The target is the ESX-1 secretion-associated protein EspD, from Actinomycetota: MSDLGQQVGDVSVPESTEEFYAREFTVFNPAGSVGVTCNGRGQISALMLEPEALTNDETLAEEIVAIAGLARAKQRMELRLFTLLSAEAQGRNPDPIDRFCRRTQKLPTPEEYQDMESAEFARRYPA

The starting binder is a 113-residue nanobody: DVQLVESGGGLVQPGGSLRLSCAASESISPYSYMAWYRQGPGEQRELVAVIKGDGVLYYADSVKGRFTISRDNAKNMVYLLMSNLRPEDTAVYYCNRLFGGPWGQGTQVTVSS

This is the structural model for those sequences.
């Protein structure tokens, strides 16, 4: 069986820089009524609002900013991984690259992103 | 810290198959990238495969088409299905979070005729 996309038992070479730039990273509020997309270049590229989000217009802007912040943080987390996997695939030592990502670019780990998302959702959308 | 325990290694003939298992002591974040690495005698540890959630992100060139990484989040398990095994796949295999913390003891895979 030959599968060139998500190849069977095989994922093709790590994505190129152009492919990463075209990726989209979307975060929704828990209700799914507000969504913000950040593209691979770190730009906010889409806002998705369901009609029920418009009933809280005094808080909506603050909610959009919060969800956009998470979308940006999610993109930065994925940039870290993309950078490290690209280095690994090229046979380069990832350790100094990881230190640069953490210390200079301050790119979050997956655990750090999960903590950010959970804290923001707990603060803004208490059960 | 999350503890990761590898199992499923063994002695197998060339062309054979094995399924390695990685059991996590706690739930693993869906945003965490999980990986299999391997280390042959006297060699540096090399990255073999990476998975995030249910999406496979990477296989080393030497294992493409033969190995399959998968993940069962409900059971806190990560798997590596190895098929068409070759003597050069002989190594201790380790599971970890990608670029993560301490290493477990691994599980030995030996491929010999």
């Amino acid at each position: 069986m030959s599968d060139l996309g998500q190849q069977v038992g095989d994922v093709s070479v790590p994505e190129s820089t152009e492919e990463f730039y075209a990726r989209e990273f979307t975060v929704f509020n828990p209700a799914g009524s507000v969504g913000v997309t950040c593209n691979g270049r770190g730009q906010i590229s889409a806002l998705m609002l369901e009609p029920e989000a418009l009933t809280n217009d005094e808080t909506l802007a603050e909610e959009i900013v919060a969800i956009a912040g998470l979308a940006r943080a999610k993109q930065r987390m994925e940039l870290r991984l993309f950078t490290l996997l690209s280095a690994e695939a090229q046979g380069r030592n990832p350790d100094p690259i990881d230190r640069f990502c953490r210390r200079t670019q301050k790119l979050p780990t997956p655990e750090e992103y999960q903590d950010m998302e959970s804290a923001e959702f707990a603060r803004r959308y208490p059960a | 810290d999350v503890q990761l325990v590898e199992s499923g290694g063994g002695l197998v003939q060339p062309g054979g198959s094995l399924r390695l298992s990685c059991a996590a002591s706690e739930s693993i974040s869906p945003y965490s990238y999980m990986a299999w690495y391997r280390q042959g005698p006297g060699e540096q540890r090399e990255l073999v495969a990476v998975i995030k959630g249910d999406g496979v992100l990477y296989y080393a060139d030497s294992v493409k088409g033969r190995f399959t990484i998968s993940r069962d989040n409900a059971k806190n398990m990560v798997y590596l299905l190895m098929s068409n095994l070759r003597p050069e796949d002989t190594a201790v295999y380790y599971c970890n979070r990608l670029f993560g913390g301490p290493w477990g003891q691994g599980t030995q895979v030996t491929v010999s005729s």

The site is mostly helical. One stretch of EspD offers the hydrophobic L81, L84 and L85, flanked by acidic E78 and E88, while P110, Y113, Q114 and E117 form a neighboring patch with M77. Numbering runs sequentially along each chain, without an antibody scheme.

Nothing here is measured: every structure and every change in binding is a computed prediction. Each variant mutates the working design, meaning the best nanobody so far, and is compared with it.

## Tryptophan at 33

Is binding to EspD preserved, improved or reduced following Y33->W? Sharply reduced, the model predicts. This CDR1 tyrosine hydrogen-bonds to target E78 and rests against L81. With tryptophan, no reliable binding pose emerges, perhaps because the larger ring is hard to accommodate.

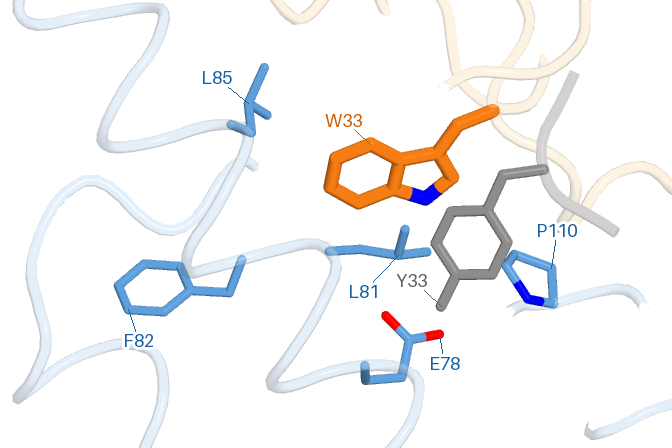
Y33->W is shown near target E78, L81 and L85, with the old side chain gray, the new one orange and target residues blue. Each close-up shows one of several predicted models, with close polar atoms joined by dashes; a bond that most other predictions lack is treated as absent in the text.

## Positions 30, 59 and 99

What happens to binding with P30->L, Y59->F and F99->M? It likely drops a long way. Originally, CDR1's P30 grazes target Q114, CDR2's Y59 touches V11, and CDR3's F99 lies against L84 and P94. The variant cannot be placed confidently, and no single mutation can be blamed.

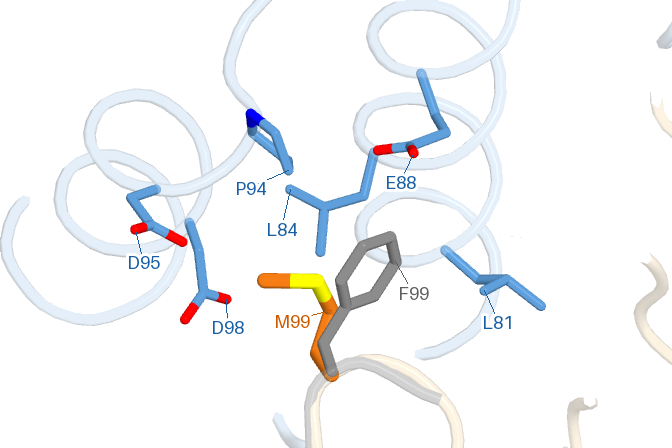
F99->M is overlaid on the earlier pose, near target L84, E88 and P94.

## Glutamine at 31

Suppose Y31->Q were present. Would the nanobody be a poorer binder? Yes, it is predicted to be far poorer. In CDR1, Y31 nestles among target M77, P110, Y113 and Q114 and hydrogen-bonds to E117. Glutamine can hydrogen-bond but lacks the broad ring, which may explain why the pose becomes uncertain.

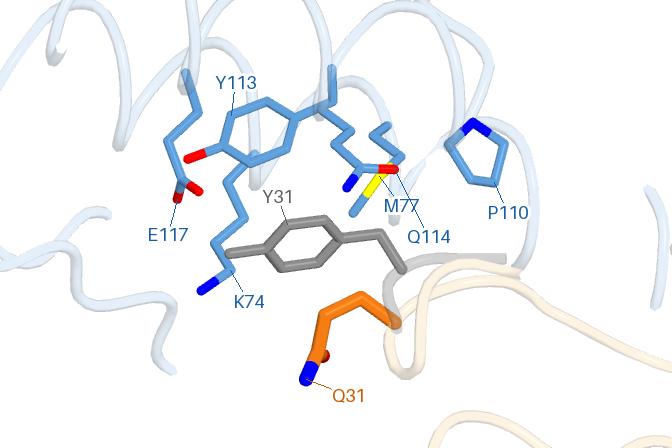
Y31->Q is overlaid on the earlier pose, among target M77, Y113 and E117.

## Positions 31, 33 and 59

True or false: Y31->R, Y33->L and Y59->S would cost some binding. True, and the predicted loss is large. These mutations remove the rings facing the target's Y113 patch, L81 and V11, respectively, and no convincing complex remains. Lost aromatic packing is a plausible cause, though the effects cannot be separated.

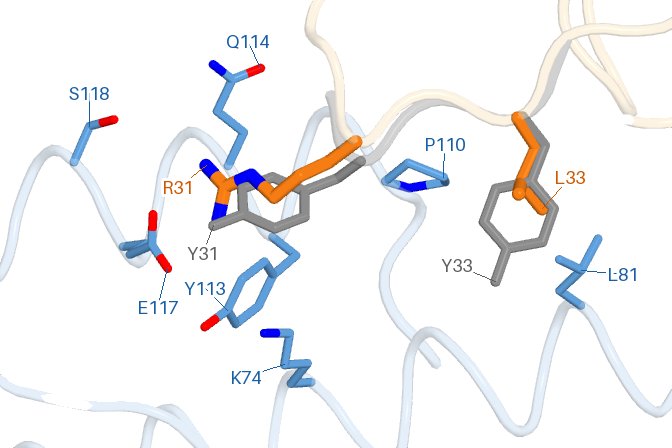
Y31->R and Y33->L are overlaid on the earlier pose, near target L81, Y113 and E117.

## Positions 31, 32 and 52

What do Y31->L, S32->T and K52->N do to affinity? They lower it, in the model. Besides replacing the binder's Y31 ring, they alter S32, which hydrogen-bonds to target E111, and remove the CDR2 charge that pairs with target E78. The new pose is too uncertain to show which matters, and the starting nanobody remains the working design.

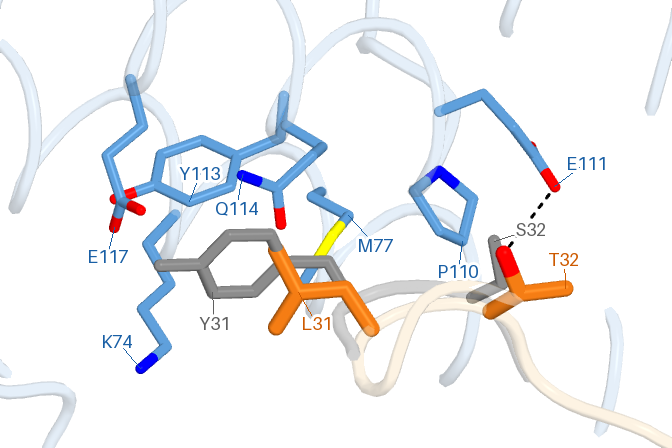
Y31->L and S32->T appear beside target P110, E111 and Y113.

## Tyrosine at 99

Would F99->Y make the binder better? Probably, yes: predicted binding improves. The CDR3 ring still lies against target L84 and P94, and its new hydroxyl hydrogen-bonds to E88. Adding a polar contact while keeping the packing seems to suit this acidic edge of the hydrophobic patch. Y99 joins the working design.

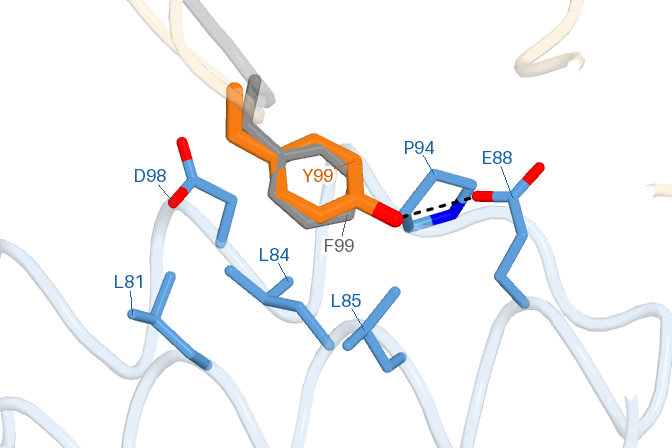
F99->Y appears beside target L84, E88 and P94.

## Lysine at 57

Is binding preserved, improved or reduced following L57->K? Greatly improved, by prediction. This CDR2 leucine touches target L85, whereas lysine finds no lasting partner. The pose shifts, however: binder K52 swaps its salt bridge from target E78 to E15, and binder S32 and Y33 settle against P110 and E78. Binder Y58 and Y59 let go of target A89 and V11.

The gain may come from this reseating, or from positive charge near an acidic surface. K57 is carried forward.

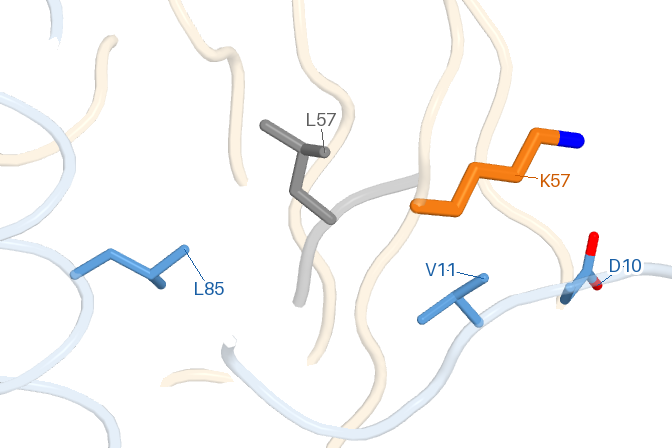
L57->K is shown with target D10, V11 and L85.

## Methionine at 33

What happens to binding in the Y33->M variant? It likely goes down. Methionine keeps target L81 and reaches L85, and binder K57 now touches target D10, but tyrosine's packing and hydrogen bond with E78 disappear. A flexible, nonpolar chain may be a poor neighbor for that carboxylate.

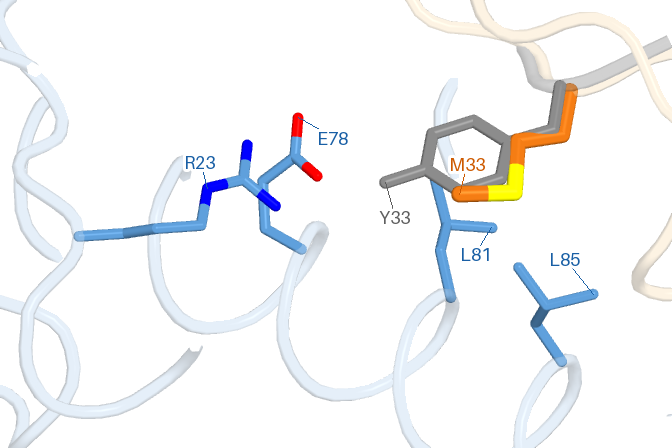
Y33->M is shown with target E78, L81 and L85.

## Tyrosine at 52

Suppose K52->Y were present. Would binding be poorer? Yes, much poorer in the model. Lysine forms a salt bridge with target E15, despite the like charge of R23 nearby, while tyrosine holds no steady contact. The pose shifts and trades contacts elsewhere, so the cost may come from giving up the bridge with nothing at this position to replace it.

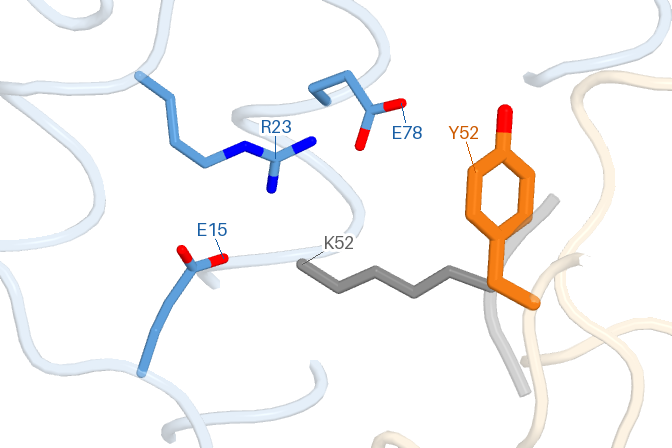
K52->Y appears near target E15, R23 and E78.

## Arginine at 31

True or false: Y31->R alone would cost binding. True, with a steep predicted loss. Arginine could in principle pair with target E117, yet no dependable pose is found. Tyrosine's packing, which now extends to target K74, appears to matter more than a complementary charge.

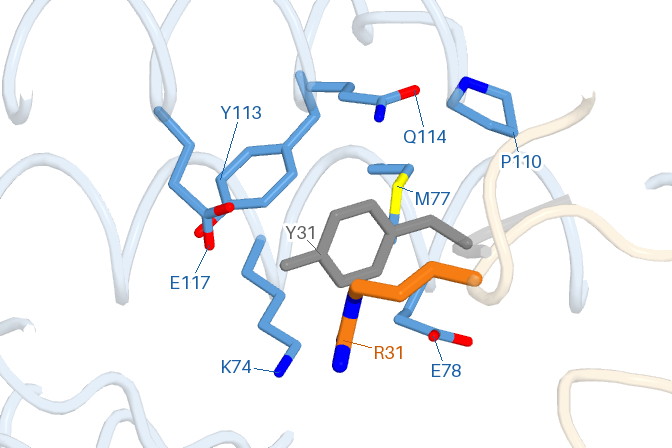
Y31->R is overlaid on the earlier pose, among target K74, Y113 and E117.

## Proline at 29

What does S29->P do to affinity? It lowers predicted affinity substantially. This CDR1 serine hydrogen-bonds to target Q114, a contact proline does not replace. Binder Y31 also loses target P110, and K52 loses its bridge to E15, although Y99 regains a hydrogen bond to E88. Proline's constrained backbone may unsettle the loop.

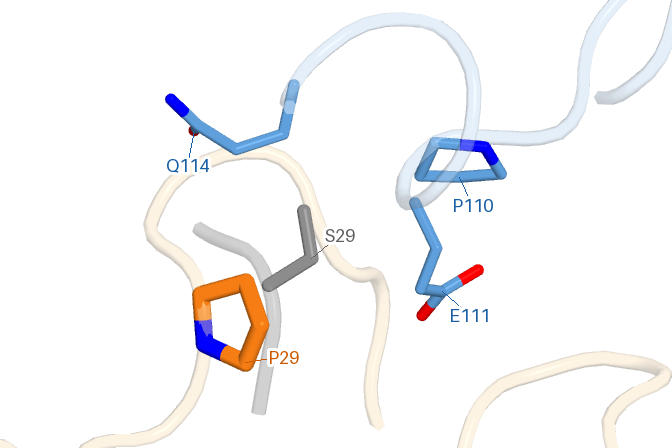
S29->P appears near target P110, E111 and Q114.

## Phenylalanine at 99

Would reverting with Y99->F make the binder better? Probably not; it looks far worse in the model. In the working design, Y99 now only brushes target L84 and D98. Phenylalanine packs against L84, L85, E88 and P94, and binder K52 recovers its bridge to target E78. These contacts do not explain the loss.

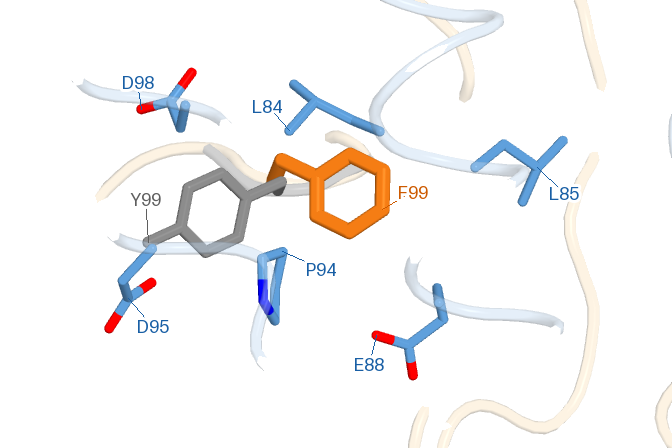
Y99->F is shown among target L84, L85, E88 and P94.

## Positions 52, 98 and 100

Is binding preserved, improved or reduced following K52->M, L98->Y and G100->E? The prediction is that it improves. M52 exchanges the salt bridge to target E15 for hydrophobic contact with V13, and removes a positive charge near R23. In CDR3, Y98 keeps leucine's contacts with target L84 and L85 and adds a hydrogen bond to E88.

Where glycine had no stable contact, E100 meets target P110 and hydrogen-bonds to the backbone of E111, despite their like charges. Binder Y99 gains hydrogen bonds to target R80 and D95, while binder S32 leaves P110. The mutations cannot be credited individually, and all three are kept.

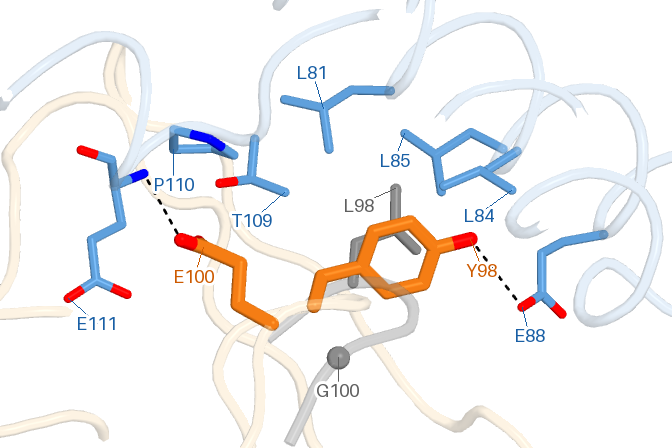
L98->Y and G100->E are shown with target L84, L85, E88, P110 and E111.

## Positions 31, 59 and 97

What happens to binding with Y31->F, Y59->W and R97->I? It is expected to fall. F31 retains most of the ring's packing but loses the hydrogen bond to target E117, and I97 gives up CDR3's salt bridge to E111. Binder Y99 also loses its links to target R80 and D95.

W59 stays against target D10 and adds a backbone hydrogen bond with V13, while binder Y37 and Y98 gain hydrogen bonds to E88 and the L85 backbone. Apparently these do not offset the combined losses.

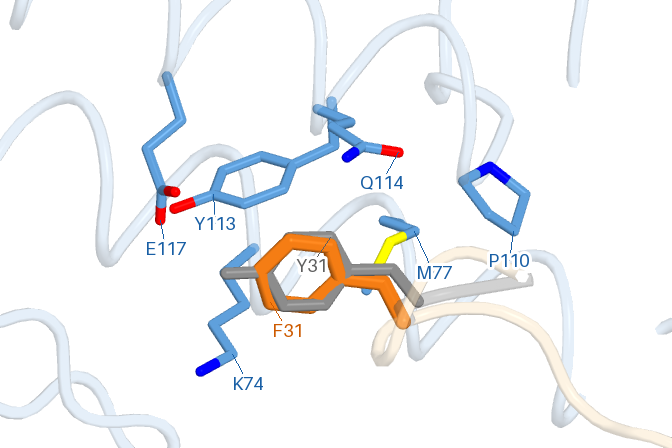
Y31->F appears among target M77, Y113 and E117.

## Serine at 33

Suppose Y33->S were present. Would this be a poorer binder? No, it is predicted to be about as good. Serine drops tyrosine's contacts with target E78 and L85 and scarcely reaches L81. Binder M52 and Y98 now touch L81, and Y58 meets E88, which may compensate, although Y31 loses target K74. The working design keeps Y33.

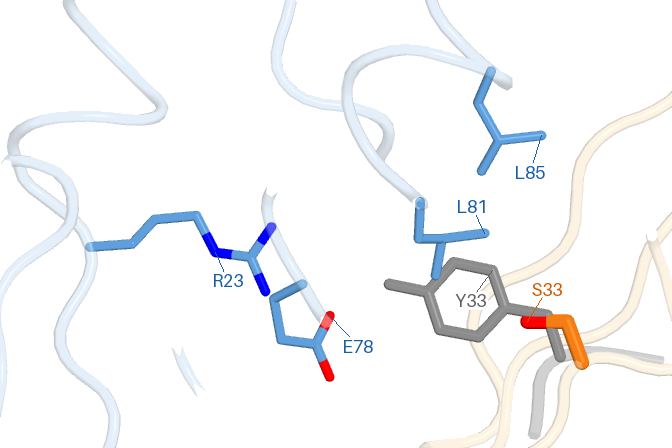
Y33->S appears beside target E78, L81 and L85.

## Phenylalanine at 50

True or false: V50->F would cost some binding. True, according to the model. Both side chains at this CDR2 position rest against target L85, so the contacts leave the decline unexplained. The ring may simply be too bulky.

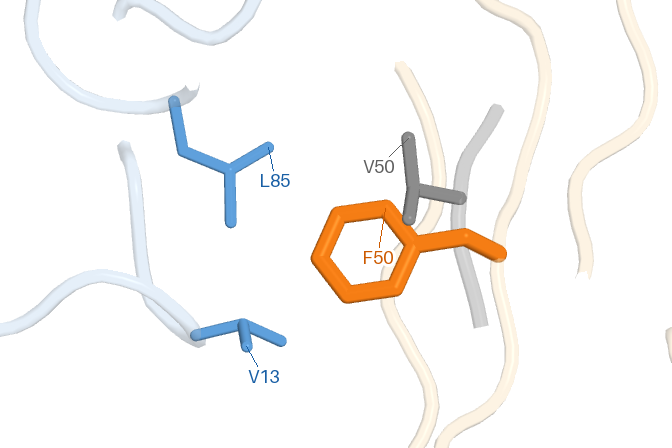
V50->F is shown with target V13 and L85.

## What EspD wants from a binder

The best design overall carries K52->M, L57->K, L98->Y, F99->Y and G100->E. It has a confidently modelled interface and is predicted to bind far better than the start: DVQLVESGGGLVQPGGSLRLSCAASESISPYSYMAWYRQGPGEQRELVAVIMGDGVKYYADSVKGRFTISRDNAKNMVYLLMSNLRPEDTAVYYCNRYYEGPWGQGTQVTVSS

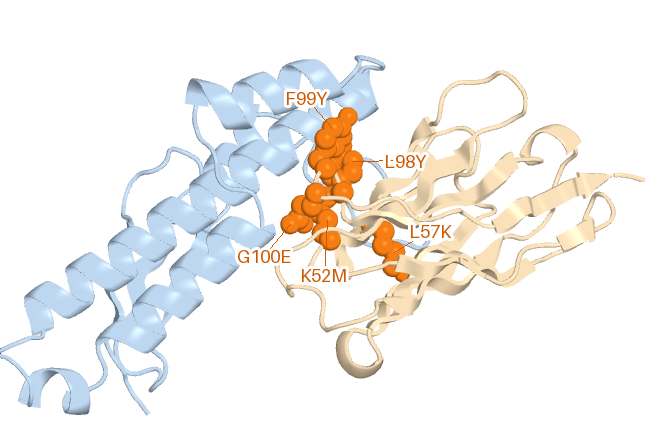
The final complex shows EspD in pale blue and the nanobody in pale orange, with side chains that differ from the start as orange spheres.

The predictions favor tyrosine at binder position 31, packed into the target's M77, P110 and Y113 patch and hydrogen-bonded to E117. Every variant replacing it fares worse. They also favor serine over proline at 29, facing target Q114, and tyrosine over phenylalanine at 99, beside L84 and P94.

Lysine beats leucine at 57, possibly by changing how the nanobody sits. M52, Y98 and E100 are favored as a set, combining hydrophobic packing with hydrogen bonds. Binder R97's salt bridge to target E111 looks worth keeping, though it is never tested alone.

Position 33 accepts tyrosine or, in the final background, serine, while methionine and tryptophan fare worse in earlier ones. The predictions also discourage adding aromatic bulk at 50 or 52, where a larger ring finds no new partner of its own.